Biochemist: The target is a secondary thiamine-phosphate synthase enzyme from Acetobacteraceae: MKQHTHRLTLRTQGKGLVPITRPVLDWVSGTGIFTGLLTLWCPHTSCSLTVQENADSTVRADIAAFFETLVPEEHGRYQHSTEGPDDMPAHLRTMLTQSGLTIPVMDSGPVLGIWQGLYLFEHRRTPHRREIVLHLFGT

The starting nanobody is: QVQLQESGGGLVQPGGSLRLSCAASGDISDLLITGWYRQSPGKQRELVATISRRGIITHVYSVKGRFTISRENAKNAWYLQMNSLKPEDTGVYYCHARDYQQRRSWGQGTQVTVSS

Modelled complex:
């Protein structure tokens, strides 16, 4: 059994789903692990991870619009307001989504369906430097 | 999805060498993993060797030191150099590729027979 870890760093450009499939696949294939378990961890409270359709950008646009309705940046709506109008909504959106993903690795790659992409979901309106921790354990 | 065709199989004496080639129908630079599997009589298809887009190589233990995989993106091909062949290496060898959408491509297979 072998283990590998990696910190994937990216700079987001505001709210949205940022594709991370390709760098994750590149890293996994470079480990030499053939069969195993991959964990992705978002160590932030204002962005999150998701597996979502990778073929039609309107799916991602509709997801973004849905969260703007569900968790609006409304003046006076939230008690926590000292860090800007998008801060408390970002915490709530993170709570409603995933901080971690666990994906089986087979044949030297994570088992993703043809329509499945990996995304970092940025919830803040301004650019941020984000890290995603990758951990791969296997043979 | 690329189409794959193997060549270079045949009959060889123990201790001999063969070089297998996999020719792809199109650009392979976007293939994440390329490699070779084999199926011996009465057994399941097994990994022989892979080479990733970044050049990282994986071998099954039984071929380490005897087989060498290489990949030439400019020629849309990858290769398996097989040295010090043993009767246990007899089987059908398949080239294999996986892209970034996890789609798999297989060749039709080429027979390798190691016998005196």
């Amino acid at each position: 059994m072998k283990q590998h870890t990696h910190r994937l760093t990216l700079r987001t450009q505001g709210k949205g789903l940022v594709p991370i499939t390709r760098p994750v696949l590149d890293w996994v294939s470079g480990t030499g692990i053939f069969t195993g378990l991959l964990t992705l961890w978002c160590p932030h409270t204002s962005c999150s991870l998701t597996v979502q359709e990778n073929a039609d950008s309107t799916v991602r646009a509709d997801i973004a619009a849905f969260f703007e309705t569900l968790v609006p940046e409304e003046h006076g709506r939230y008690q926590h307001s000292t860090e800007g109008p998008d801060d408390m909504p970002a915490h709530l959106r993170t709570m409603l989504t995933q901080s971690g993903l666990t994906i089986p690795v087979m044949d030297s790659g994570p088992v993703l369906g043809i329509w499945q992409g990996l995304y970092l979901f940025e919830h803040r309106r301004t650019p941020h430097r984000r890290e995603i921790v990758l951990h791969l354990f296997g043979t | 999805q690329v189409q794959l065709q193997e060549s270079g199989g045949g009959l060889v004496q123990p201790g001999g060498s063969l070089r297998l080639s996999c020719a792809a129908s199109g650009d392979i630079s976007d293939l994440l993993i390329t490699g070779w599997y084999r199926q011996s009589p009465g057994k399941q298809r097994e990994l022989v060797a892979t080479i990733s887009r970044r050049g990282i190589i994986t071998h099954v233990y039984s071929v380490k030191g005897r087989f060498t995989i290489s990949r030439e993106n400019a020629k849309n091909a990858w290769y398996l150099q097989m040295n010090s062949l043993k009767p246990e290496d007899t089987g059908v060898y398949y080239c294999h590729a996986r892209d970034y959408q996890q789609r798999r491509s297989w060749g039709q297979g080429t027979q390798v027979t190691v016998s005196s």

How does it sit, numbering each chain sequentially?

Structural biologist: Every structure and outcome here is predicted rather than measured. Its Leu32 in CDR1 and Tyr100 in CDR3 lie against a target helix bearing Arg22, Leu25, Asp26 and Ser29. CDR2 covers that helix's end, while CDR3 arginines reach the target loop around Asp107.

Biochemist: What about mutating the nanobody's aspartate 30 to glutamate and isoleucine 56 to asparagine?

Structural biologist: Asp30 pairs with target Arg22, and Ile56 rests on target Gly30. Predicted affinity increases, making this the working design. Both contacts persist, and binder Arg54 gains a salt bridge to target Asp26. Asparagine may suit the helix's exposed end.

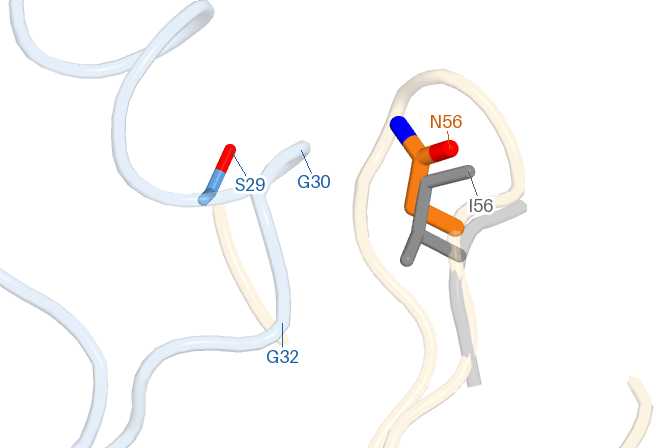
Isoleucine 56 to asparagine near target Gly30, with the old side chain gray, the new orange and target residues blue. Throughout, dashed lines are the polar contacts of just the one model drawn; the description keeps to bonds found in a majority of the models.

Biochemist: Arginine 53 to aspartate, with arginine 104 to histidine?

Structural biologist: Arg53 sits near the target's like-charged Arg22, and Arg104 pairs with target Asp107. The design ranks far lower, with no reliable placement. Losing that salt bridge may outweigh any relief from repulsion.

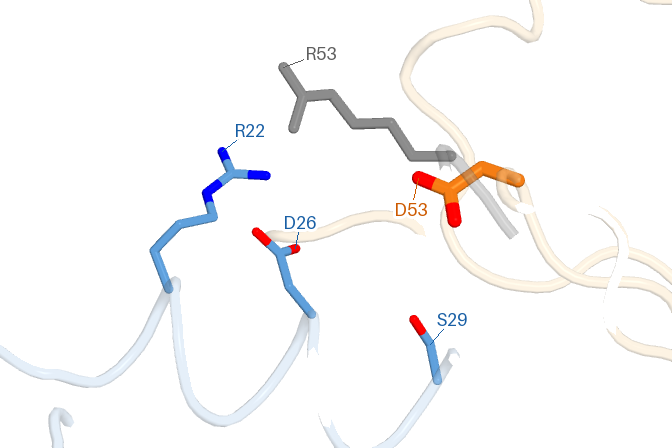
Arginine 53 to aspartate near target Arg22 and Asp26.

Biochemist: Threonine 58 to valine and tyrosine 100 to phenylalanine?

Structural biologist: Thr58 grazes target Gly32; Tyr100 covers target Arg22, Leu25 and Asp26, hydrogen-bonding to the last. The modelled interface improves, and both mutations stay. Val58 meets target Gly32 and Phe34, and Phe100 keeps the ring's packing. Removing the hydroxyl may free Asp26 for its new salt bridge with binder Arg53.

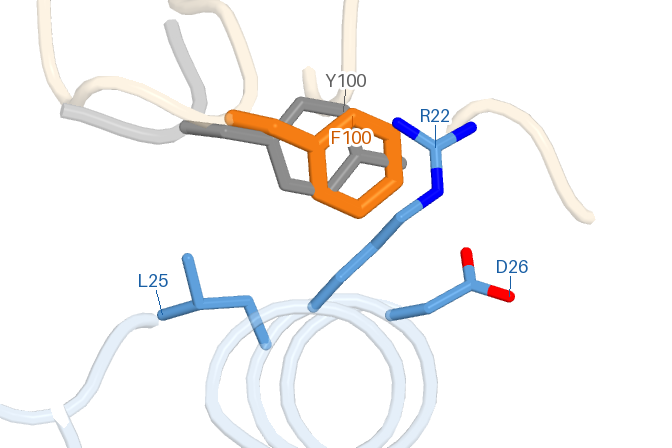
Tyrosine 100 to phenylalanine beside target Arg22, Leu25 and Asp26.

Biochemist: How about serine 52 to histidine and glutamine 102 to methionine?

Structural biologist: The originals hydrogen-bond to the target backbone, at Ser29 and Pro110 respectively. Predicted affinity decreases sharply, and no convincing pose emerges. Histidine may crowd the helix, and methionine cannot donate glutamine's hydrogen bond.

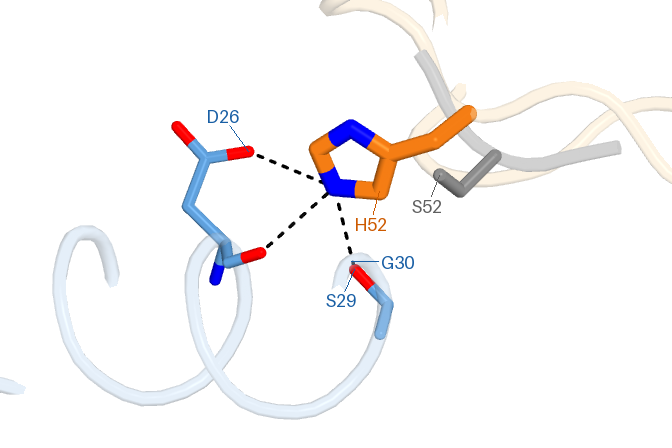
Serine 52 to histidine near target Ser29 and Gly30.

Biochemist: Leucine 32 to glutamine, plus arginine 104 to tyrosine?

Structural biologist: Leu32 lies against target Leu25 and Ser29, while Arg104 pairs with target Asp107. This is expected to be a much weaker binder. Its placement is uncertain, plausibly because it sacrifices both a hydrophobic contact and a charge pair.

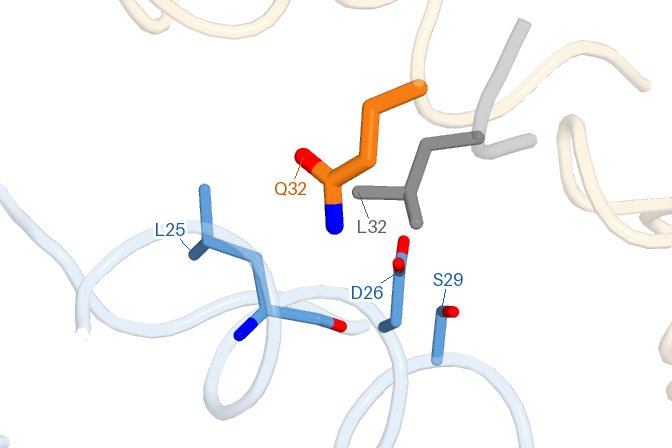
Leucine 32 to glutamine near target Leu25 and Ser29.

Biochemist: And leucine 32 to lysine with arginine 54 to asparagine?

Structural biologist: Leu32 sits on that same patch, and Arg54 leans on target Asp26. The design ranks far lower and has no dependable pose. Burying a charge beside target Leu25 is probably costly.

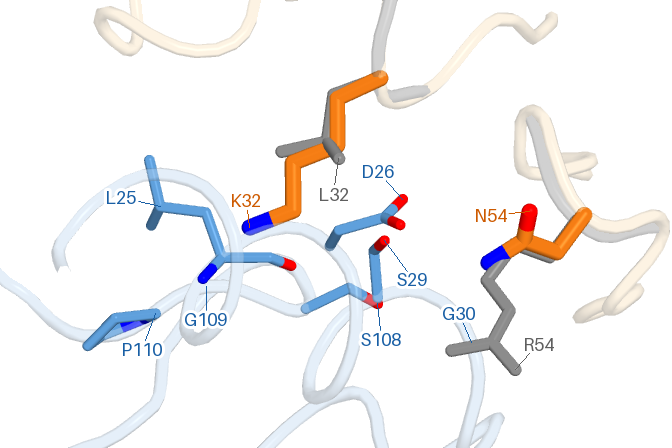
Leucine 32 to lysine and arginine 54 to asparagine, overlaid on the earlier pose, near target Leu25 and Asp26.

Biochemist: Arginine 53 to lysine and asparagine 56 to arginine?

Structural biologist: Arg53 pairs with target Asp26, and Asn56 hydrogen-bonds to target Gly30's backbone. Predicted affinity decreases. Arg56 keeps that bond and spreads onto target Thr31 and Gly32, but Lys53 loses the salt bridge, which may matter more.

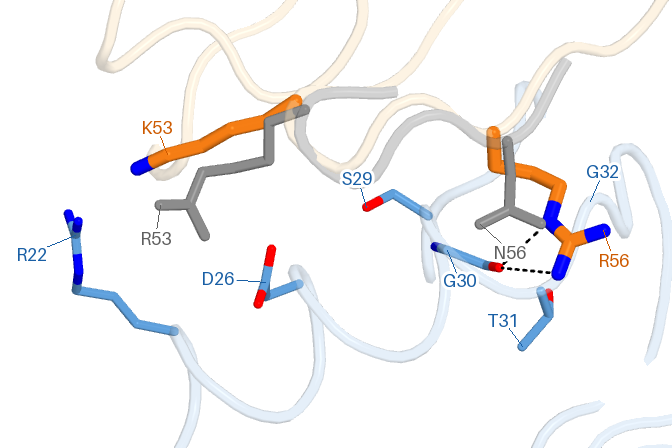
Arginine 53 to lysine and asparagine 56 to arginine near target Asp26 and Gly30.

Biochemist: What of arginine 54 to asparagine with asparagine 56 to leucine?

Structural biologist: Arg54 touches target Asp26, and Asn56 bonds to target Gly30. The modelled interface deteriorates badly, leaving no trustworthy pose. Leucine's inability to make a side-chain hydrogen bond could be responsible.

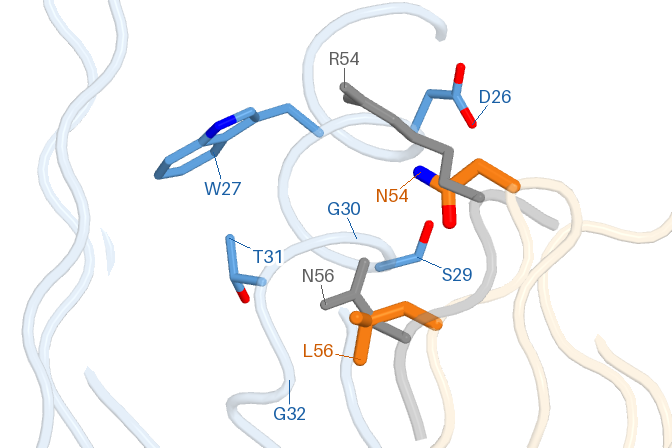
Arginine 54 to asparagine and asparagine 56 to leucine near target Asp26 and Gly30.

Biochemist: Arginine 54 to asparagine, isoleucine 57 to threonine and arginine 98 to lysine?

Structural biologist: Arg54 touches target Asp26, Ile57 has no consistent partner, and Arg98 hydrogen-bonds to target Asp107's backbone. This ranks higher and becomes the working design. Lys98 keeps the bond, Asn54 brushes target Gly30, Thr57 stays clear, and some CDR2 packing disappears. The contacts don't explain the gain, but Asn54 now seems an unlikely cause of the earlier losses.

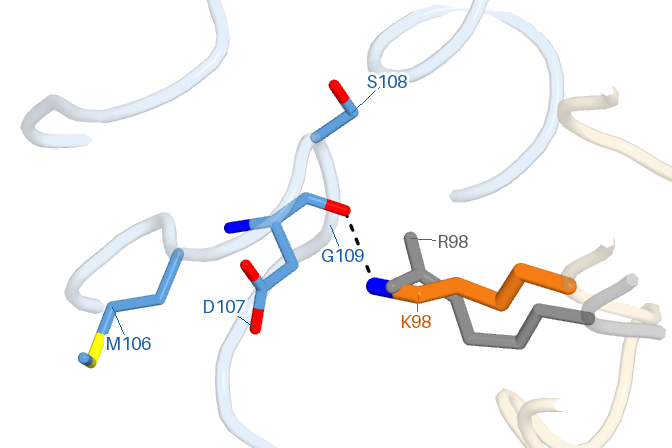
Arginine 98 to lysine beside target Asp107 and Ser108.

Biochemist: Serine 52 to glycine, arginine 53 to proline and asparagine 54 to tyrosine?

Structural biologist: Ser52 and Asn54 skim the target helix's end, while Arg53 pairs with target Asp26. Predicted affinity decreases steeply, with no settled pose. Proline removes the charge, and the three together may reshape CDR2.

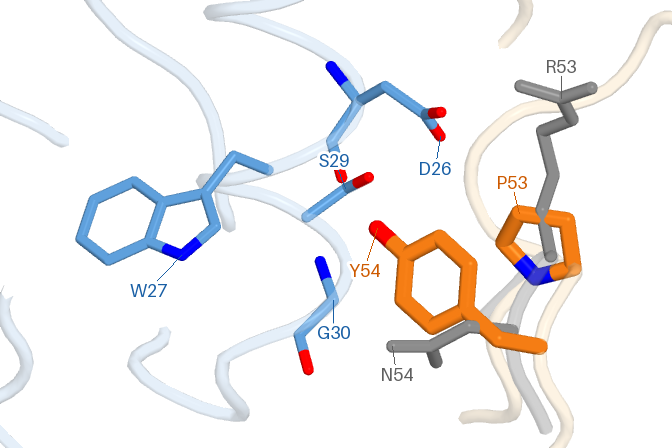
Arginine 53 to proline and asparagine 54 to tyrosine, overlaid on the earlier pose, near target Asp26 and Gly30.

Biochemist: Serine 52 to threonine with lysine 98 to arginine?

Structural biologist: Ser52 grazes target Ser29 and Gly30; Lys98 bonds to target Asp107's backbone. The design ranks much lower. Arg98 keeps that bond and Thr52 presses on Ser29, but binder Gln102 loses its bond to target Pro110. Threonine's branch may nudge the nanobody aside.

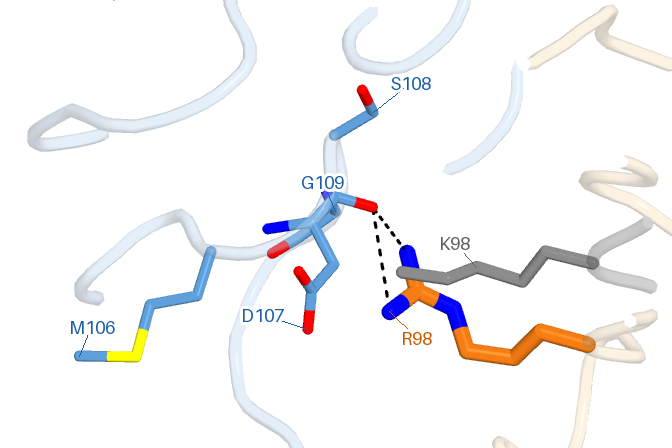
Lysine 98 to arginine beside target Asp107 and Ser108.

Biochemist: Serine 52 to alanine alone?

Structural biologist: Again, serine only skims target Ser29 and Gly30. This is expected to be a stronger binder, so alanine stays. Its contact is equally light, but binder Lys98 gains a salt bridge to target Asp107. Shedding the hydroxyl perhaps lets the nanobody settle better.

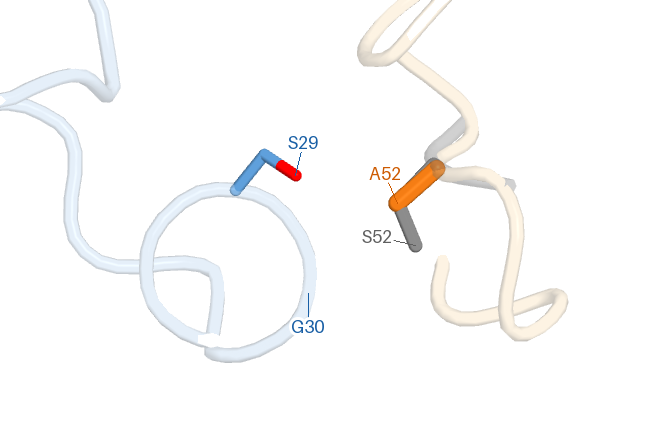
Serine 52 to alanine near target Ser29 and Gly30.

Biochemist: Leucine 32 to phenylalanine and phenylalanine 100 to tyrosine?

Structural biologist: Both originals contact target Leu25 and Asp26, with Phe100 also covering target Arg22. The modelled interface deteriorates markedly. Phe32 reaches target Ser29 and Gly109, and Tyr100 hydrogen-bonds to Asp26, but binder Lys98 loses its bonds to target Asp107. The added bulk may displace CDR3.

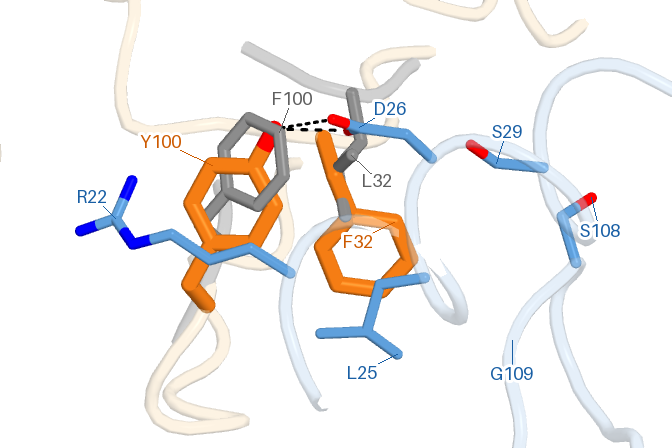
Leucine 32 to phenylalanine and phenylalanine 100 to tyrosine near target Leu25, Asp26 and Ser29.

Biochemist: What about glutamate 30 to aspartate and phenylalanine 100 to valine?

Structural biologist: Glu30 pairs with target Arg22, and Phe100 spans the helix face. Predicted affinity decreases greatly. Asp30 loses its partner, Val100 touches only Arg22, and binder Lys98's salt bridge goes. Both replacements seem too short here.

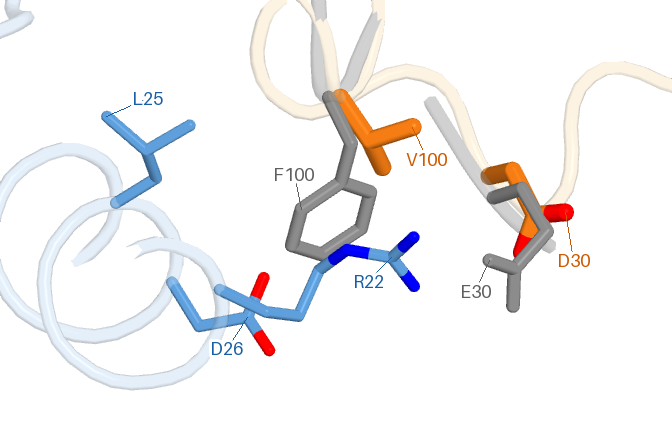
Glutamate 30 to aspartate and phenylalanine 100 to valine near target Arg22, Leu25 and Asp26.

Biochemist: Phenylalanine 100 to tyrosine with glutamine 102 to leucine?

Structural biologist: Phe100 covers the helix; Gln102 touches target Leu25 and bonds to target Pro110's backbone. This ranks far lower. Tyr100 bonds to target Asp26 and Leu102 reaches target Leu112, but the backbone bond and binder Lys98's salt bridge vanish. The new contacts apparently cannot compensate.

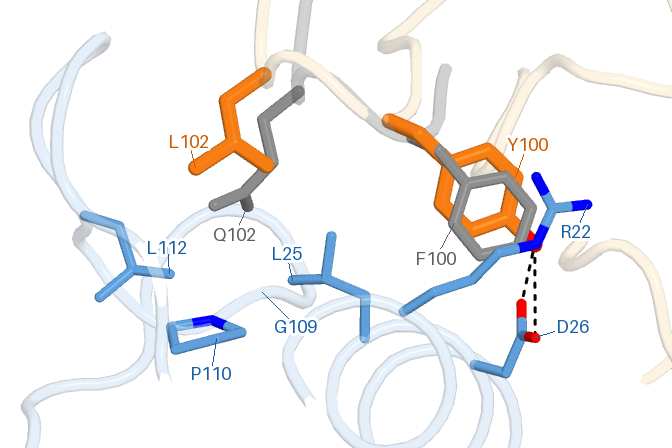
Phenylalanine 100 to tyrosine and glutamine 102 to leucine near target Asp26, Pro110 and Leu112.

Biochemist: Lysine 98 to leucine with phenylalanine 100 to tyrosine?

Structural biologist: Lys98 holds target Asp107, and Phe100 lies on the helix. A much weaker binder is expected. Leu98 merely brushes target Ser108 and Gly109. Tyr100 and binder Arg104 gain hydrogen bonds, while binder Asn54 and Gln102 lose theirs. Removing lysine's anchor probably contributes.

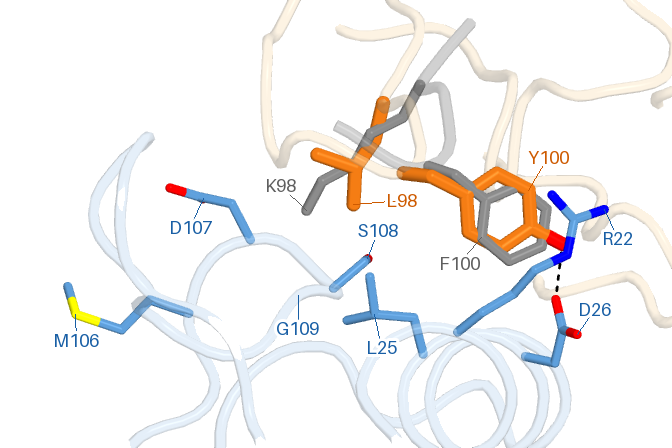
Lysine 98 to leucine and phenylalanine 100 to tyrosine near target Asp107 and Asp26.

Biochemist: Leucine 32 to isoleucine and phenylalanine 100 to histidine?

Structural biologist: Both originals rest on target Leu25 and Asp26. The modelled interface deteriorates severely. Ile32 touches only target Ser29, His100 only target Arg22, and binder Lys98 loses its salt bridge. Reduced hydrophobic cover on Leu25 is a likely cause.

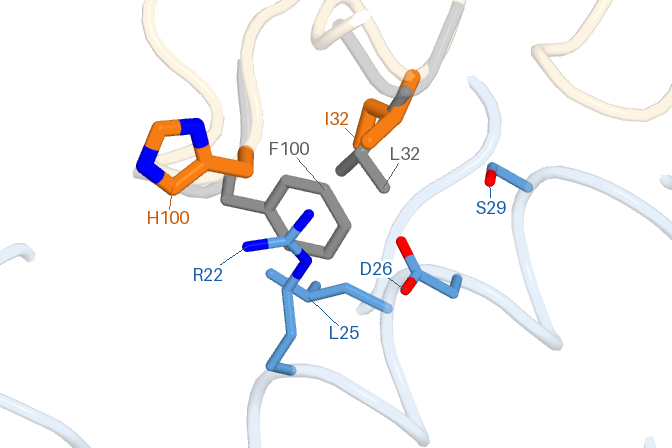
Leucine 32 to isoleucine and phenylalanine 100 to histidine near target Arg22, Leu25 and Ser29.

Biochemist: Which design comes out best?

Structural biologist: The working design that gains the alanine, which ranks far higher than the start and has a confidently predicted interface: QVQLQESGGGLVQPGGSLRLSCAASGDISELLITGWYRQSPGKQRELVATIARNGNTVHVYSVKGRFTISRENAKNAWYLQMNSLKPEDTGVYYCHAKDFQQRRSWGQGTQVTVSS

It carries Glu30, Ala52, Asn54, Asn56, Thr57, Val58, Lys98 and Phe100.

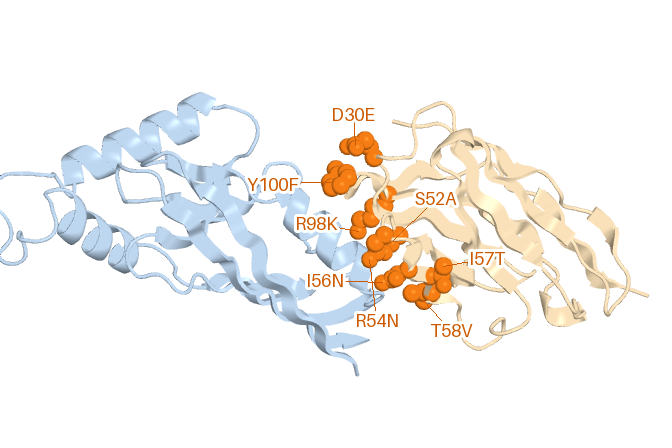
The whole final complex, target pale blue and binder pale orange, with side chains that differ from the start as orange spheres.

Biochemist: So what does this target want from a binder?

Structural biologist: The predictions favor hydrophobic cover over target Leu25, supplied by the nanobody's Leu32 and Phe100. Around it they favor complementary charges: Glu30 for target Arg22, Arg53 for target Asp26, and Lys98 and Arg104 for target Asp107. Binder amides at 54, 56 and 102 suit the target backbone at Gly30 and Pro110, and position 52 does best with a small alanine.

They disfavor bulk at binder position 52, polar or reshaped side chains at 32, tyrosine or smaller residues at 100, and trading hydrogen bonds or salt bridges for hydrophobic packing. Only the alanine mutation appears alone, so the other preferences are inferred from combinations.